Researcher: The target is a DUF4355 domain-containing protein from Bacillota.

Target sequence: MNAEQKAEYQRKQTEEKLAKREAEVTRRELMAEAKVQLADKGLPVGLAAVLDYTGADECKTSIETVSKAFAEAVECAVNERMKGNPPKAGSPTGKKDPFLEGLGV

Starting minibinder: SPPPTKEEQARRVEALGRYTEEIIRIVDAARGDERALLEGASALLAQIRREGNPEVGLVAKRAYADLEPGSPSARRVAEIIERLQREYEAAQ

Here is the predicted structure of the unmutated complex.
């Protein structure tokens, strides 16, 4: 490899490193915003760890899909629990709890 | 590390739902029995390892514990899984 080929290789390596850094900055910014949105919906902010941060649209969609998956799992398991020992009198007709209402579905 | 593909992300979301549901089932079935919690948590960790989703399993247990902060059994399951995961990673 001659000197010109080495310089081109090193410039390409620098460009790749910069692109990776920019992607990580974008991920951190989107994650901070996602945690705010999760909190506004009354959802555990720890769900942010499994969101898609490749872009803003992807992040928005993944907030919705992850929130729905978590809420459905909680609802499914709560309904199973209610078969043997219902919660307090005055529970909604088994359709909603305060957590699920915060999802905005 | 590289971001997950769309297919990998969909599998992670699906697994989140299954692990969350299983955690709640373990807590309900144990009825506060420490041995039953350990057995259920160990079985769930084996499932998480088999499916290759340790990060999703961690999120599911923490998210459920945050939802019901007064549930000592949910906190205990989360602690057991976290401890077992740390021991597994240290052995790698």
């Amino acid at each position: 490899m001659n000197a010109e080929q080495k310089a081109e290789y090193q410039r390409k390596q620098t460009e790749e490193k910069l692109a990776k850094r920019e992607a990580e900055v974008t991920r951190r910014e989107l994650m901070a915003e996602a945690k705010v949105q999760l909190a506004d919906k009354g959802l555990p902010v720890g769900l942010a760890a499994v969101l898609d941060y490749t872009g803003a649209d992807e992040c928005k969609t993944s907030i919705e899909t992850v929130s729905k998956a978590f809420a459905e799992a909680v609802e499914c398991a709560v309904n199973e629990r209610m078969k043997g020992n219902p919660p307090k009198a005055g529970s909604p007709t088994g359709k909603k709890d305060p957590f699920l209402e915060g999802l905005g579905v | 590390s590289p971001p997950p593909t769309k297919e990998e992300q969909a599998r992670r979301v699906e697994a989140l739902g299954r692990y969350t549901e299983e955690i709640i089932r373990i807590v309900d079935a144990a009825r506060g029995d420490e041995r039953a919690l350990l057995e259920g948590a160990s079985a769930l960790l084996a499932q998480i390892r088999r499916e290759g989703n340790p990060e999703v399993g961690l999120v599911a247990k923490r998210a459920y514990a945050d939802l019901e902060p007064g549930s000592p059994s949910a906190r205990r399951v989360a602690e057991i899984i976290e401890r077992l995961q740390r021991e597994y990673e240290a052995a790698q």

Modeller: However plausible they seem, the structures and binding effects here are all computed, not measured.

Researcher: What does Glu55Asp do in the binder's third helix?

Modeller: It is predicted to be harmful, so the starting design stays. Glu55 grazes target Ala49, whereas the shorter aspartate makes no lasting contact and the binder shifts. So faint a contact hardly explains the result.

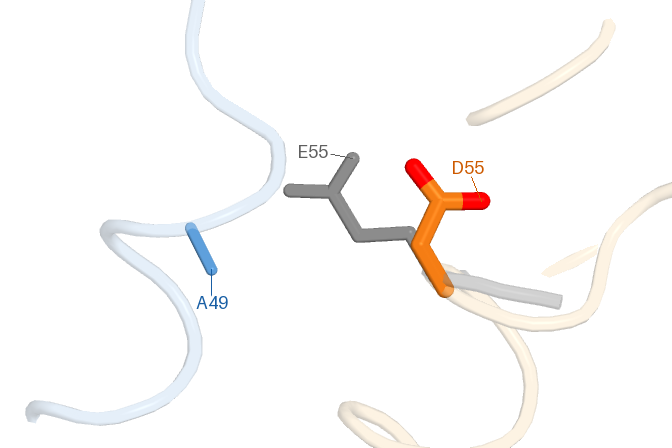
Glu55Asp near target Ala49, with the old side chain gray, the new one orange and target residues blue. Each close-up shows one of several predicted models, with close polar atoms joined by dashes; a bond that most other predictions lack is treated as absent in the text.

Researcher: And Arg12Ala, in the first helix?

Modeller: The calculation strongly disfavors it. Arginine hydrogen-bonds to the backbone of target Ala49, which alanine's methyl group cannot do, and this candidate has no reliable placement on the target.

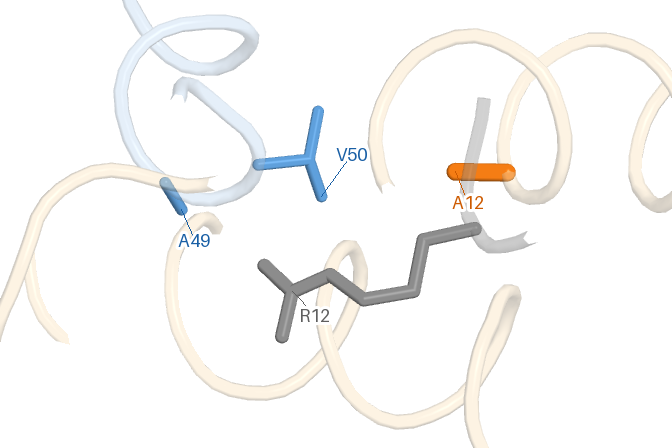
Arg12Ala overlaid on the earlier pose, with target Ala49 and Val50.

Researcher: What about Ala63Met, in the third helix?

Modeller: It is predicted to diminish binding greatly. Alanine nestles against target Pro44, Leu47 and Phe70. With methionine no convincing complex emerges, probably because this hydrophobic patch leaves room for only a small side chain.

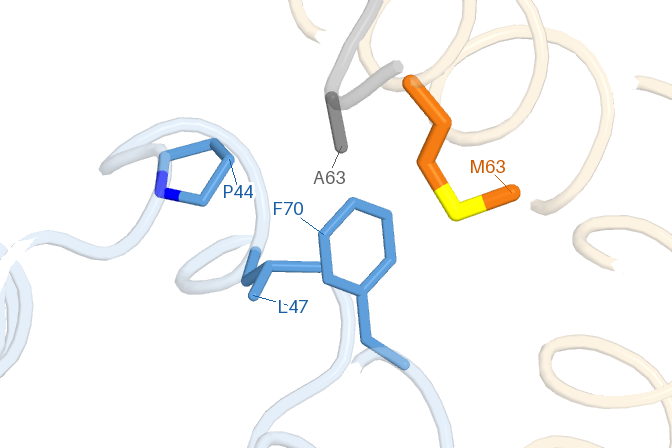
Ala63Met overlaid on the earlier pose, with target Pro44, Leu47 and Phe70.

Researcher: How does Glu21Phe fare in the first helix?

Modeller: The modelled interface improves, making this the best design so far. Glutamate meets only target Cys76, while phenylalanine, in a shifted pose, also reaches Ala73, Ala77 and Glu80. A ring likely covers this partly nonpolar helix face better than a carboxylate.

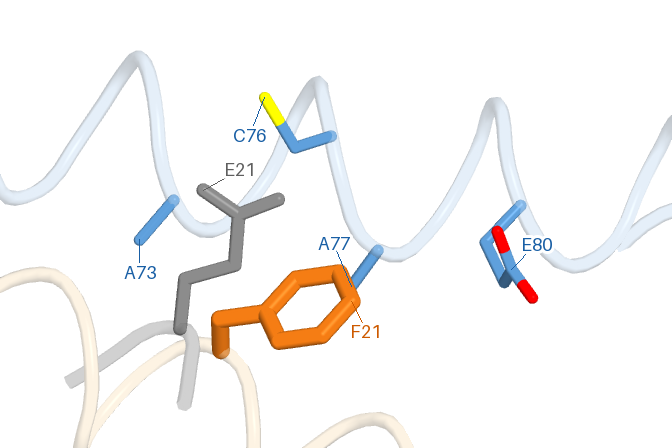
Glu21Phe with target Ala73, Cys76, Ala77 and Glu80.

Researcher: With Phe21 kept, what does Val59Asn do in the third helix?

Modeller: The modelled interface deteriorates sharply. Valine rests against target Leu47 and Val50, but with asparagine the binder's placement becomes uncertain. A polar amide presumably suits those greasy neighbours poorly.

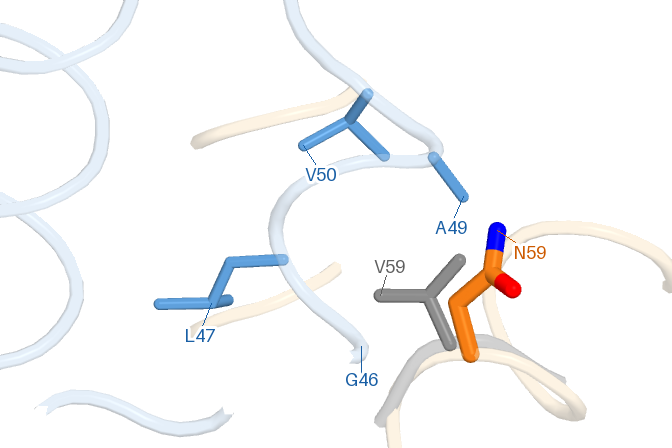
Val59Asn with target Gly46, Leu47, Ala49 and Val50.

Researcher: And Val59Thr?

Modeller: That replacement is predicted to boost binding and is carried forward. Threonine branches at its beta carbon, like valine, and still meets target Leu47 and Val50. Shape may explain why it fits, though the unchanged contacts leave the gain unexplained.

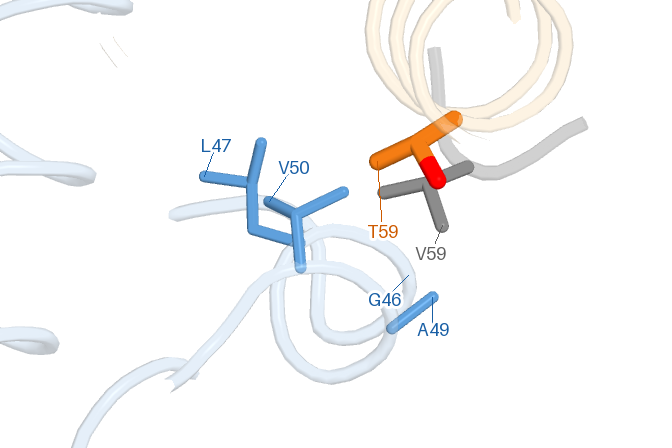
Val59Thr with target Gly46, Leu47, Ala49 and Val50.

Researcher: What happens with Pro69Asn, in a binder loop?

Modeller: It is predicted to be very harmful. Proline lies against target Ser91 and Thr93, and the asparagine candidate finds no dependable arrangement. Proline's ring restricts the backbone, so it may hold this loop in shape.

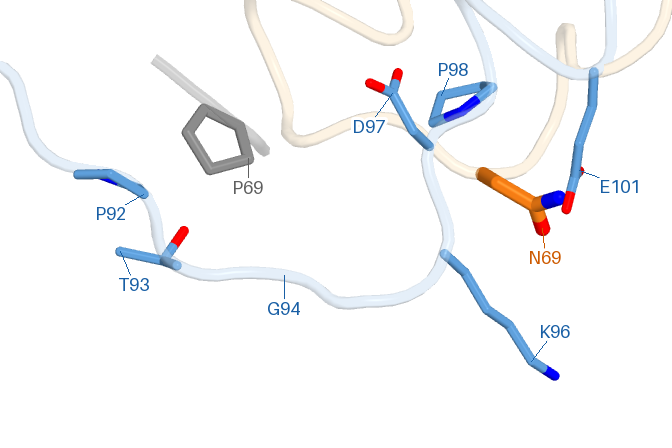
Pro69Asn overlaid on the earlier pose, with target residues including Pro92, Thr93 and Gly94.

Researcher: What about Thr20Ser, in the first helix?

Modeller: The calculation disfavors it heavily. Threonine touches target Phe70 and Ala73, while serine, a methyl group smaller, keeps only Phe70. The binder shifts: its Asp66 gains a hydrogen bond to the backbone of target Gly46, but its Arg12 loses hold of target Ala49 and Val50. That methyl probably helps seat the helix.

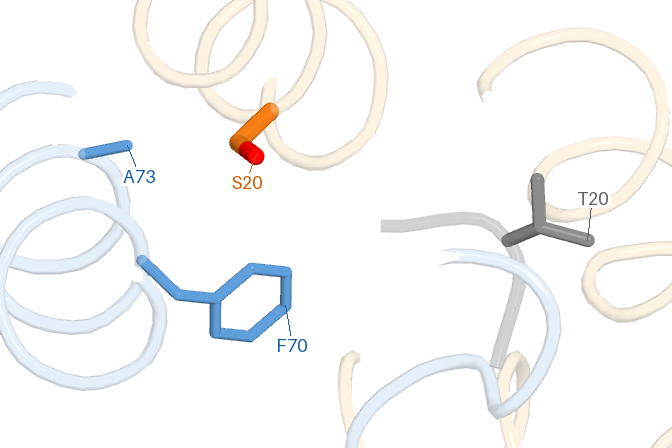
Thr20Ser with target Phe70 and Ala73, the old binder overlaid on the new pose.

Researcher: And Lys61Ala, in the third helix?

Modeller: It is predicted to be helpful, and joins Phe21 and Thr59 in the best design so far. Lysine touches target Leu103, whereas alanine has no steady partner. As the pose shifts, binder Leu67 gains target Pro44 and Phe70, binder Pro69 leaves target Ser91, and binder Arg12 moves its hydrogen bond to the backbone of target Val50. The benefit may come from this reseating.

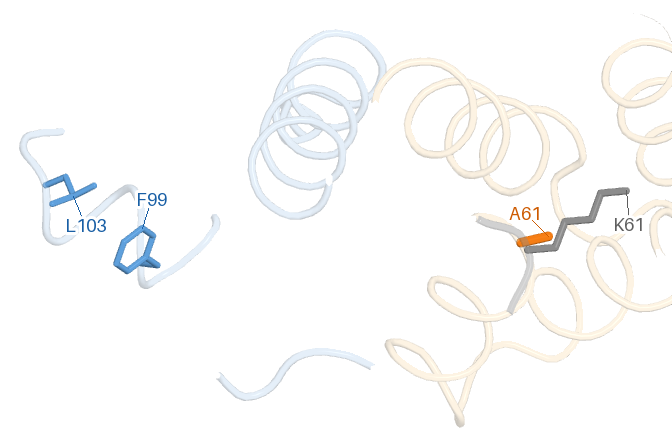
Lys61Ala with target Phe99 and Leu103.

Researcher: What does Glu55Gln do to that design?

Modeller: It is predicted to be harmless, but brings no gain and is not kept. Glutamate brushes target Ala49 and Val50, and glutamine brushes only Ala49, suggesting that the negative charge matters little.

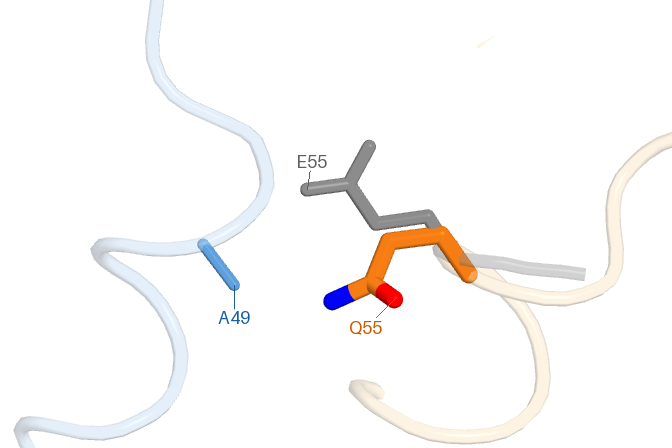
Glu55Gln with target Ala49.

Researcher: How about Gln9Phe, in the first helix?

Modeller: The calculation has no clear preference, so Gln9 stays. Glutamine hydrogen-bonds to the backbone of target Val50 and touches Asp52. Phenylalanine spreads over target Leu51, Asp52, Ser62, Thr65 and Val66, but forfeits that bond, and binder Arg12 and Val13 lose contacts too. Gains and losses seem to cancel.

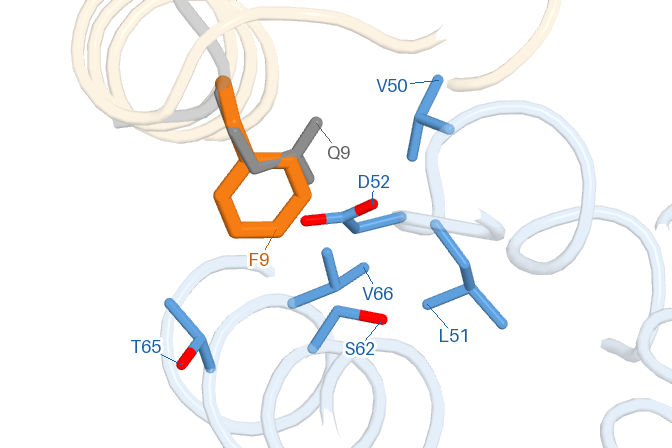
Gln9Phe with target Val50, Leu51, Asp52, Ser62, Thr65 and Val66.

Researcher: And Thr59Ile?

Modeller: Predicted binding is about the same, and threonine remains. Isoleucine keeps target Val50 and trades Leu47 for Ala49, while binder Arg12 bonds to the backbone of target Ala49 again. Isoleucine is also beta-branched, so shape may count for more than threonine's hydroxyl.

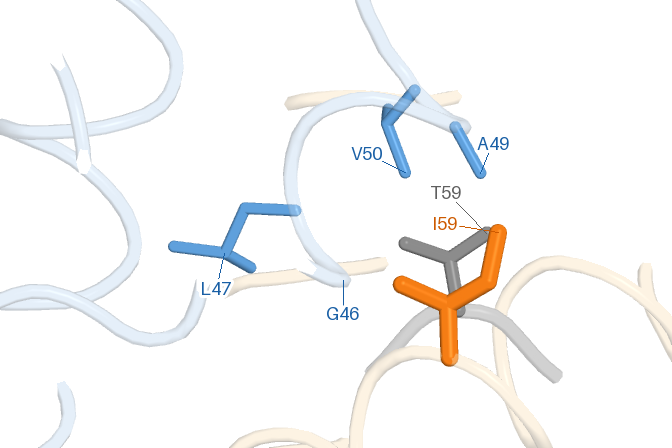
Thr59Ile with target Gly46, Leu47, Ala49 and Val50.

Researcher: What does Arg12Tyr do?

Modeller: It is predicted to diminish binding severely. Tyrosine touches target Gly46, Ala49 and Val50, bonding to the backbone of Gly46 instead of Val50. The binder shifts and gains some contacts, but its Gln9, Val13 and Thr20 lose target Asp52, Thr65 and Ala73, respectively. Considering alanine too, this position may need arginine's flexible reach or its charge.

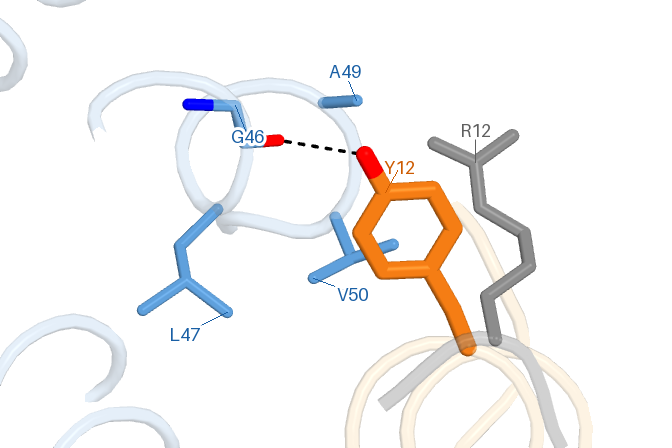
Arg12Tyr with target Gly46, Leu47, Ala49 and Val50, the old binder overlaid on the new pose.

Researcher: What about Phe21Tyr?

Modeller: The modelled interface holds steady, and Phe21 is retained. Either ring lies against target Cys76 and Ala77, so the hydroxyl appears to add little, even though binder Arg25 now reaches target Glu80.

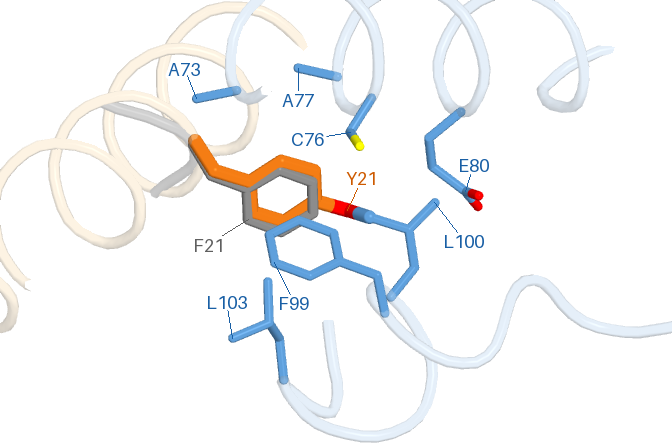
Phe21Tyr with target residues including Ala73, Cys76, Ala77 and Glu80.

Researcher: How does Glu55Lys fare?

Modeller: Reversing the charge is predicted to be harmless, though it is not adopted. Where glutamate only skims the target, lysine leans on target Ala49 and hydrogen-bonds to its backbone. Competition from water may leave that bond worth little.

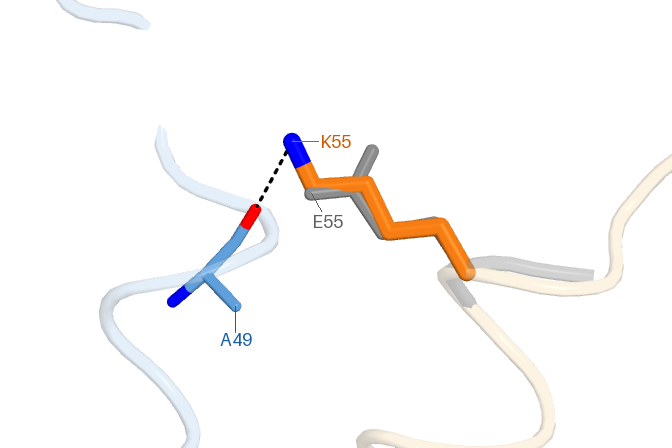
Glu55Lys with target Ala49.

Researcher: And Glu55Asp, now on the best design so far?

Modeller: Here the calculation is indifferent, so Glu55 stays. Aspartate gives up the faint contacts with target Ala49 and Val50. Binder Arg12 also loses its bond to target Val50, and binder Leu67 leaves target Pro44. The contacts do not explain why this replacement costs less than in the starting design.

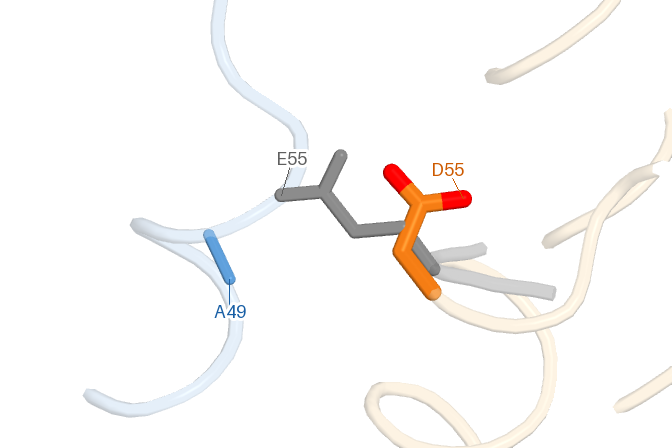
Glu55Asp with target Ala49.

Researcher: Which design is best overall?

Modeller: The one combining Glu21Phe, Val59Thr and Lys61Ala. The calculation strongly favors it over the start, and its interface is predicted with confidence.

Final sequence: SPPPTKEEQARRVEALGRYTFEIIRIVDAARGDERALLEGASALLAQIRREGNPEVGLTAARAYADLEPGSPSARRVAEIIERLQREYEAAQ

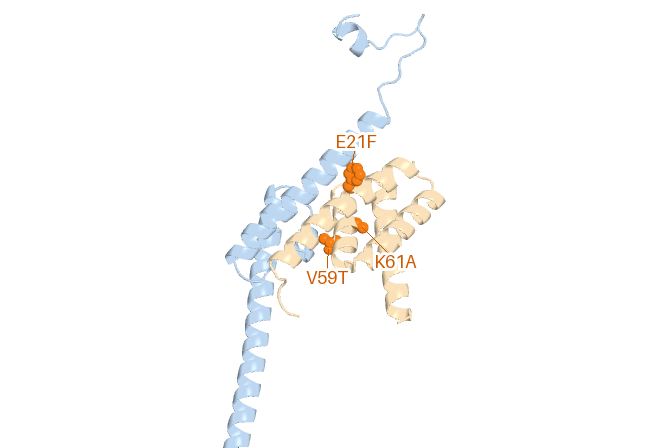
The final complex, target pale blue and binder pale orange, with the side chains from Glu21Phe, Val59Thr and Lys61Ala as orange spheres.

Researcher: What does this target want from a binder?

Modeller: The predictions favor two helices covering the target's nonpolar surface, from Pro44, Leu47 and Val50 across to Phe70, Val74 and Ala77. On the binder, that means hydrophobic Val13, Leu16, Ile24 and Leu67, threonine at 20, an aromatic ring at 21, a beta-branched residue at 59 and a small one at 63. Alanine is preferred to lysine at 61, apparently indirectly. Binder Gln9 and Arg12 hydrogen-bond to the backbone of target Val50, and binder Asp28 forms a salt bridge with target Arg81.

Binder positions 9 and 55 tolerate some change, though aspartate at 55 depends on context. The predictions argue against alanine or tyrosine at 12, serine at 20, asparagine at 59 or 69, and methionine at 63.